User: What chemical problem does this site on ABHD10, a palmitoyl-protein thioesterase from Hyphomicrobiales, pose for a nanobody?

Target: MDDTAPTFMEAEGDRIAVRHRAGGAPGIVWLGGYRSDMKGTKAEALDQWAEAGGRAYTRHDYSGHGESGGEFRDGTISRWLGQSLVVLRRFTEGPQILVGSSMGAWIALRMIQELQKAGEGSRIGGLLLLAPAPDFTSDLMEPQLTDALRQDLATRGYIEEHSEYSPEPNIYTRALFEDGARNRVLLGLIDTHCPVHILQGMADPDVPYTHALKLVEHLPADDVTLSLIRDGDHRLSRPQDLAMMIGALEGLVERTR

Starting nanobody: QWQLVESGGGLVQAGGSLRLSCTASGFTGRVFSMGWYRQTAGNEREWVAFITDDGIANYADSVKGRFTISRDNAKNTVYLQMNSLKPEDTAVYYCAALVKGLFTSSEYWGQGTPVTVSS

A model of the two together, with the target as the first chain:
Amino acid sequence: MDDTAPTFMEAEGDRIAVRHRAGGAPGIVWLGGYRSDMKGTKAEALDQWAEAGGRAYTRHDYSGHGESGGEFRDGTISRWLGQSLVVLRRFTEGPQILVGSSMGAWIALRMIQELQKAGEGSRIGGLLLLAPAPDFTSDLMEPQLTDALRQDLATRGYIEEHSEYSPEPNIYTRALFEDGARNRVLLGLIDTHCPVHILQGMADPDVPYTHALKLVEHLPADDVTLSLIRDGDHRLSRPQDLAMMIGALEGLVERTR
Amino acid sequence: QWQLVESGGGLVQAGGSLRLSCTASGFTGRVFSMGWYRQTAGNEREWVAFITDDGIANYADSVKGRFTISRDNAKNTVYLQMNSLKPEDTAVYYCAALVKGLFTSSEYWGQGTPVTVSS
């Protein structure tokens, strides 16, 4: 399974772990979620699928995640976006299908915007977005902040969320919220110039499925398919979810010529 | 200080019925979904049925058509109506709740209530 150790590269001062499988076009790029790493269930399922089909496949860990260097607390949407653009440019050729999960979907949408500004929009041939969380700092987190938490964020610069499933708390910094506000995509129309397929669980406690409906409203000019999975959760990692993900990806491969 | 308190287990003849209930209290977050796992001796816990706070119910294939889950949000109580019980339904039934904290969710379990279905 893991015959290939990661390759490390420098991206804006951070040491970034990358796993690249050479293969046929279009290539696939995995973009993971907040506090996730590139060896999770979905990312590994895509690697197995890519190996079996001879498909190019690239994944990386953001700074502060997995095998990459840097501090998690220094992370922002902009920083992780920049790293993802470097990975795409250095490890891939031709059109890619971006597979973005949760925060990774936000990164994917931002990537296509930046590539279009640079005249490189043809580098993205499709988007597969899983439980997408675009603008999650502004749209999903900020409404949940109490006055006390807002005070902590303003004065201390971060807040903590404790869980019985983790010995260490989740840290959310003021810089993350401020940078997230500068990266919002749900302010106007998002013209991706490529097919978009969204998979969203209706039983997702972290990202309400209405957030996926909101994203669709911002994509009126694009070829957009939304699949709602009635009993799907945020992870979408049951065998039937993985099969659905792979089927959607195969459809995008065919549509990207 | 959170609690998940199950009741309604016991001994029943095959083909009979039982109604389990579970009340959640003391959680500081939104109790997004509640439901049941079950476990037989020497085996891993099996997911059985869950229902969200807006009424989305889901069932394991082994219980579809025989079990019905419902929820009273005012009481933070979930009910599992188990009909047409079979000996293979014999297990300890654990109430579980998926609780949305500030930004992430966690799953919590009760102590379990035994159900025995005799042939």

Expert: The site mixes acidic loops with hydrophobic patches, so a binder must cover greasy surface while giving nearby carboxylates polar partners or access to water. All structures and binding effects here are computed estimates that would need experimental confirmation. Numbering runs sequentially along each chain, without an antibody scheme.

Each design makes replacements in the reference, the best nanobody so far.

User: True or false: F32→R, L102→E, S105→N and E107→D together change binding very little.

Expert: False; predicted binding deteriorates. In the reference, F32 lies against target A203, D204 and P205, L102 against target Q144, L149 and E161, and S105 and E107 hydrogen-bond to target D206 and Y165, respectively. The variant has no reliable pose, and no single replacement can be blamed.

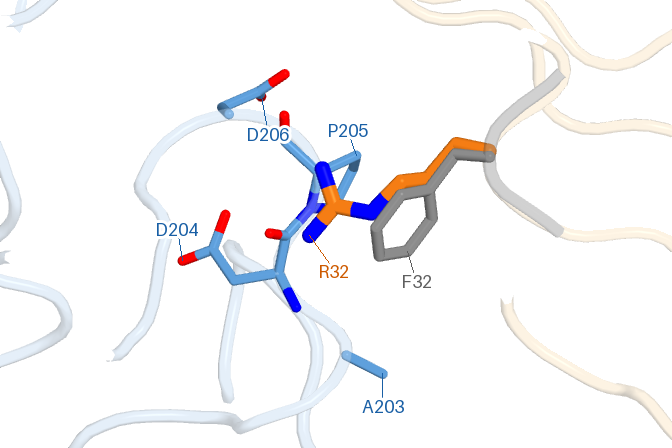
F32→R laid onto the reference pose near target A203, D204, P205 and D206, with the old side chain gray, the new one orange and target residues blue. Each close-up shows one of several predicted models, with close polar atoms joined by dashes; only those that persist from model to model count as bonds in the text.

User: Tighter or looser binding after K100→E?

Expert: Looser, as modelled. Binder K100 forms a salt bridge with target D206. The variant cannot be placed confidently, but glutamate would plausibly repel that aspartate.

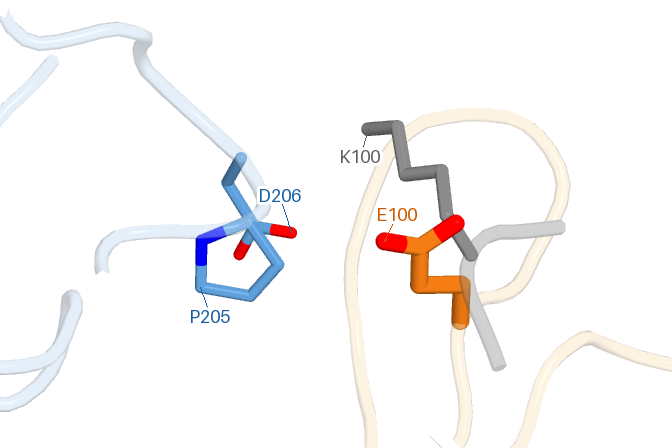
K100→E beside target P205 and D206.

User: Indicate whether L102→K raises, lowers or preserves binding.

Expert: It lowers predicted binding. This CDR3 leucine rests against target Q144, L149 and E161, and its backbone bonds to E161. Lysine's contacts are unresolved; despite the nearby acid, it probably substitutes poorly for branched hydrophobic packing.

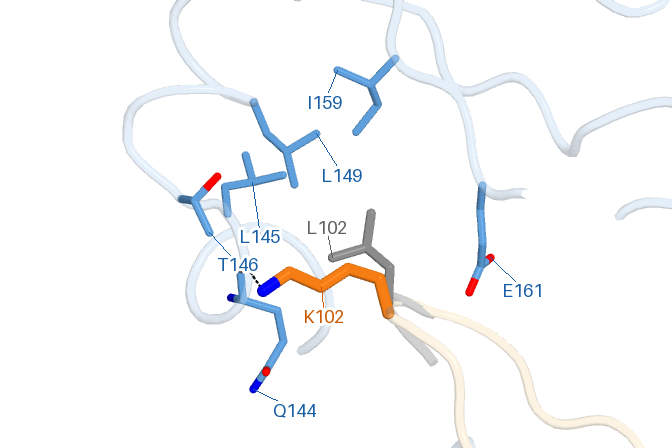
L102→K among target Q144, L145, L149, I159 and E161.

User: Do A57→M, L98→P, K100→T and S105→I push affinity up or down?

Expert: Neither direction, the prediction suggests, so the reference stays. The nanobody adopts a different pose. Binder I105 trades serine's bonds to target D206 for packing against M141, Q144, L145, Y172 and F177. Binder T100 meets target Y165 instead of D206, P98 loses target P205, and M57 makes no lasting contact. New hydrophobic burial may offset the lost bonds.

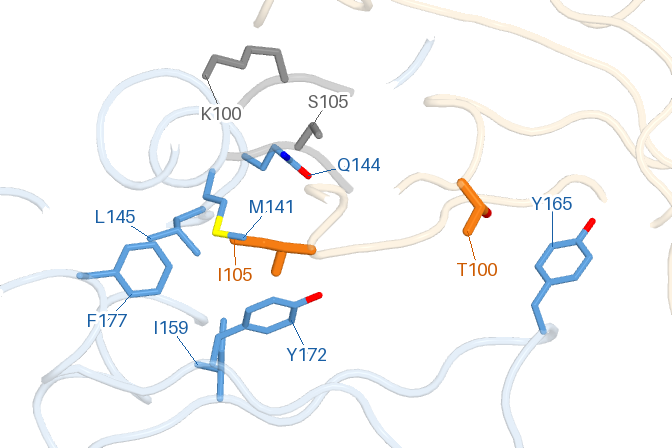
S105→I and K100→T, with the old binder laid onto the new pose, near target M141, Q144, L145, Y165, Y172 and F177.

User: How does F103→I fare against the reference?

Expert: It is predicted to fare worse. Binder F103 nestles against target M141, I159 and Y172. No dependable pose emerges with isoleucine, which may be too small to replace the ring.

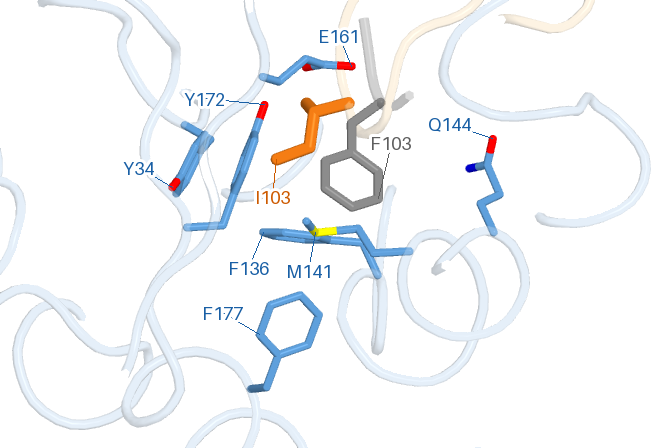
F103→I with target Y34, F136, M141 and Y172.

User: True or false: L102→T with E107→I changes binding very little.

Expert: False; computed binding weakens, and the pose is uncertain. Threonine offers less hydrophobic surface than leucine to target L149, while binder E107 bonds to target Y165 through its backbone. Either replacement could be responsible.

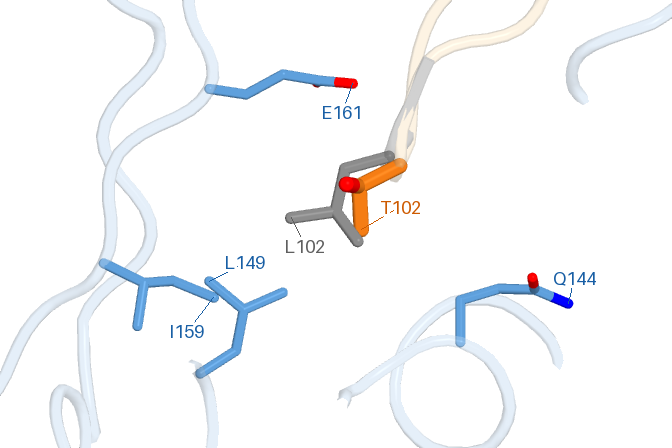
L102→T near target Q144, L149, I159 and E161.

User: Tighter or looser after A57→S?

Expert: Much tighter by prediction, and this becomes the reference. In CDR2, A57 only grazes target R230, whereas S57 makes a backbone hydrogen bond to it. Binder F50 also gains packing against target A203 and D231. Since the new bond uses the backbone, serine may act by settling the loop against the target.

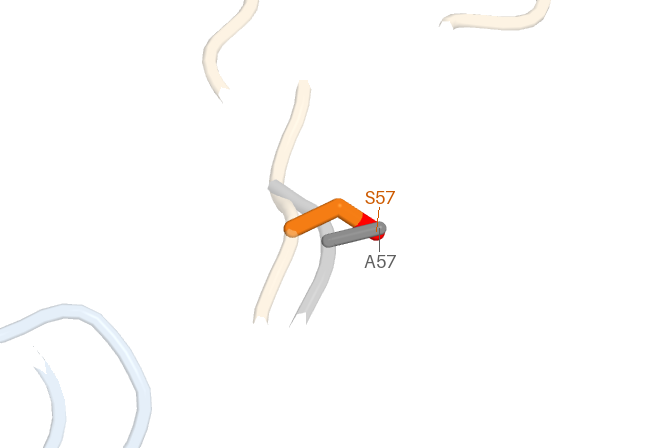
A57→S, with no target residue close enough to be drawn.

User: Does F32→L raise, lower or preserve binding?

Expert: It sharply lowers predicted binding. The CDR1 phenylalanine covers target A203, D204 and P205. Leucine yields no trustworthy pose, suggesting that this stretch suits a broad, flat ring and that hydrophobicity alone is insufficient.

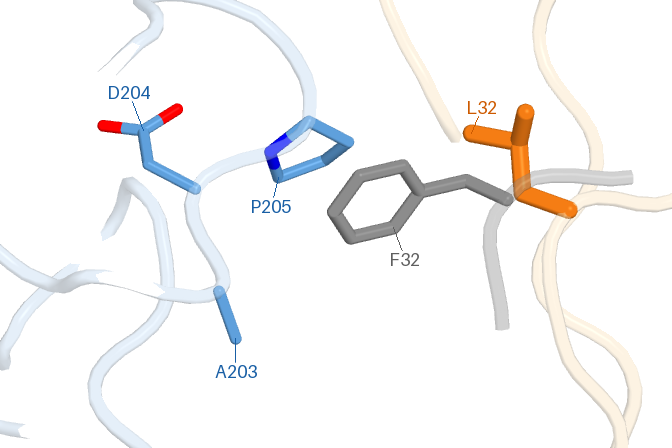
F32→L beside target A203, D204 and P205.

User: Does L102→G push affinity up or down?

Expert: Far down, in the prediction. The resulting contacts are unknown, but glycine removes the side chain that meets target Q144 and L149, and may also make CDR3 floppier.

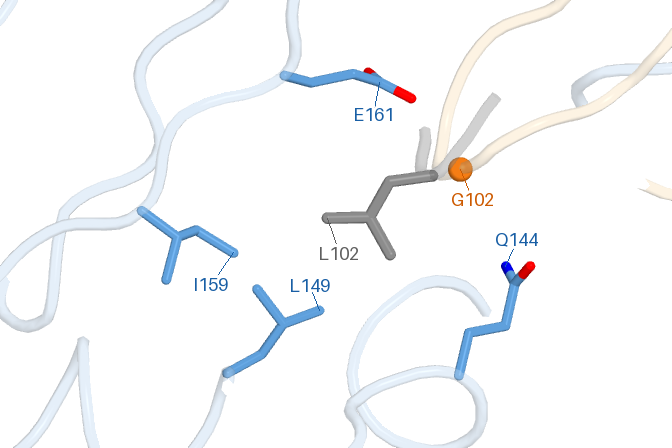
L102→G near target Q144, L149, I159 and E161.

User: How does a design with F50→I, G55→E, I56→E and L102→Y fare?

Expert: Far worse, as computed, with no settled pose. In the reference, F50 contacts target A203 and D231, I56 contacts target M202 and R230, and G55 brushes that arginine. Losing CDR2 packing, adding acids near target D231 or enlarging binder L102 could each hurt.

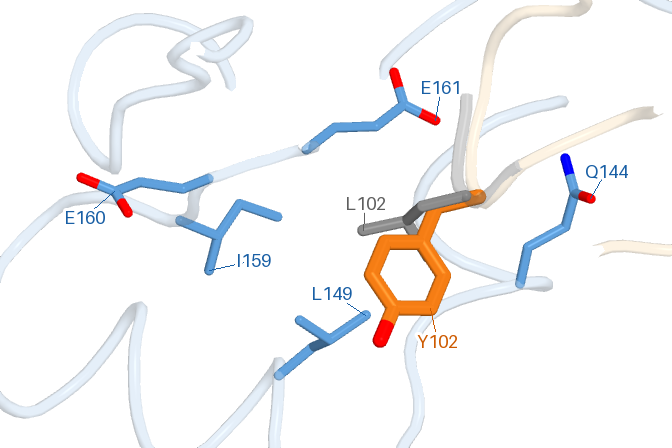
L102→Y near target Q144, L149, I159, E160 and E161.

User: True or false: T104→G with S106→E changes binding very little.

Expert: False; predicted binding improves, and both replacements join the reference. Binder E106 keeps serine's contacts with target S163 and Y165 and adds a hydrogen bond to the E164 backbone. Binder G104 gives up threonine's bonds to target E161.

Elsewhere, binder L102 shifts its packing from target Q144 and L149 to L145 and Y172, gaining a backbone bond to Q144, while binder K100 loses its salt bridge. Glutamate's reach and glycine's flexibility may reseat the loop, but their effects cannot be separated.

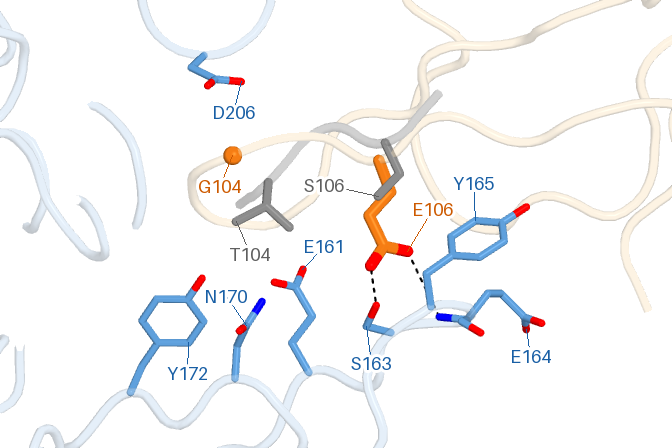
S106→E and T104→G with target E161, S163, E164, Y165 and D206.

User: Tighter or looser after S105→I alone?

Expert: Much looser, by prediction. Binder S105 touches target P205 and hydrogen-bonds to D206. Isoleucine lacks the hydroxyl and gives no convincing pose here. Its earlier tolerance comes with other replacements and a different pose, so the preference for serine probably depends on this arrangement.

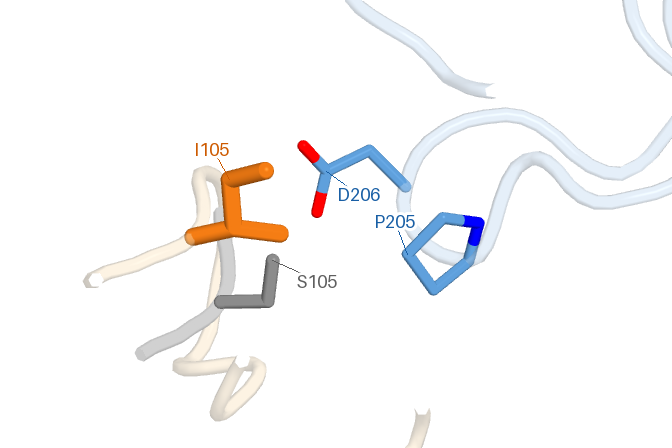
S105→I beside target P205 and D206.

User: Indicate whether N58→S raises, lowers or preserves binding.

Expert: It raises modelled binding and is carried forward. Both asparagine and serine touch and hydrogen-bond to target D231, so the contacts do not explain the gain.

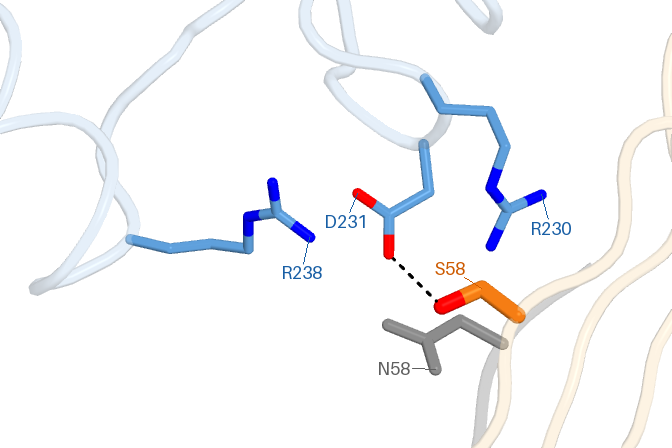
N58→S near target R230, D231 and R238.

User: Do G55→R, L98→I, G101→R and E107→K push affinity up or down?

Expert: Up, as predicted, making this the reference. Where binder G101 scarcely reaches the target, R101 forms a salt bridge with target E161, bonds to the E161 and H162 backbones, and lies against S163. Binder I98 retains contact with target P205, R55 has no stable partner, and K107 loses the backbone bond to target Y165. Binder W2 and K100 gain bonds to target E164 and the D206 backbone, respectively.

Added positive charge plausibly suits these acidic loops, although no design isolates R101's contribution.

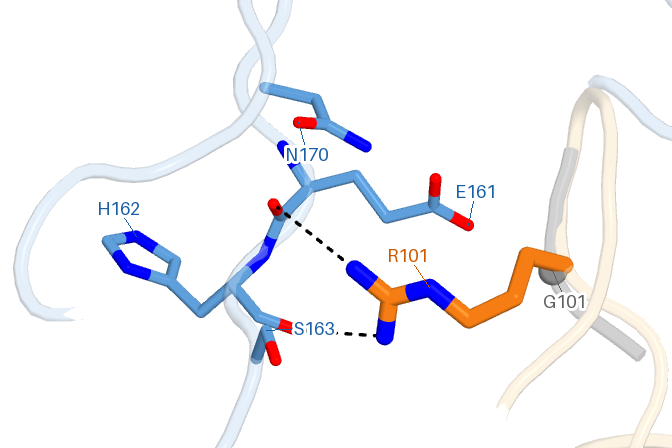
G101→R with target E161, H162, S163 and N170.

User: Which design is best overall?

Expert: The one carrying G55→R, A57→S, N58→S, L98→I, G101→R, T104→G, S106→E and E107→K. It has a confidently modelled interface and is predicted to bind far better than the start.

Its sequence: QWQLVESGGGLVQAGGSLRLSCTASGFTGRVFSMGWYRQTAGNEREWVAFITDDRISSYADSVKGRFTISRDNAKNTVYLQMNSLKPEDTAVYYCAAIVKRLFGSEKYWGQGTPVTVSS

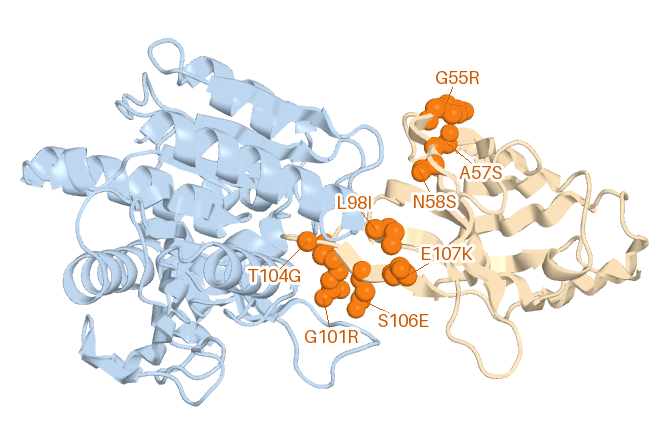
The whole final complex, with the target pale blue, the binder pale orange and side chains that differ from the start as orange spheres.

User: What does this target want from a binder?

Expert: The predictions favor hydrophobic anchors bordered by polar partners. On one side, binder F32 covers target A203 to P205, with binder F50 and I56 packing nearby and small serines at 57 and 58. On the other, binder L102 meets target L145 and Y172, while binder F103 sits among target Y34, A133, F136, M141 and V207.

Around the acidic loops, they favor binder S105 facing target D206 and, as parts of combined replacements, R101 facing target E161 and G104 with E106 near target S163.

They disfavor swapping the binder's rings at 32 or 103 for aliphatic side chains, lysine or glycine at 102, an acid at 100 and, in this pose, isoleucine at 105.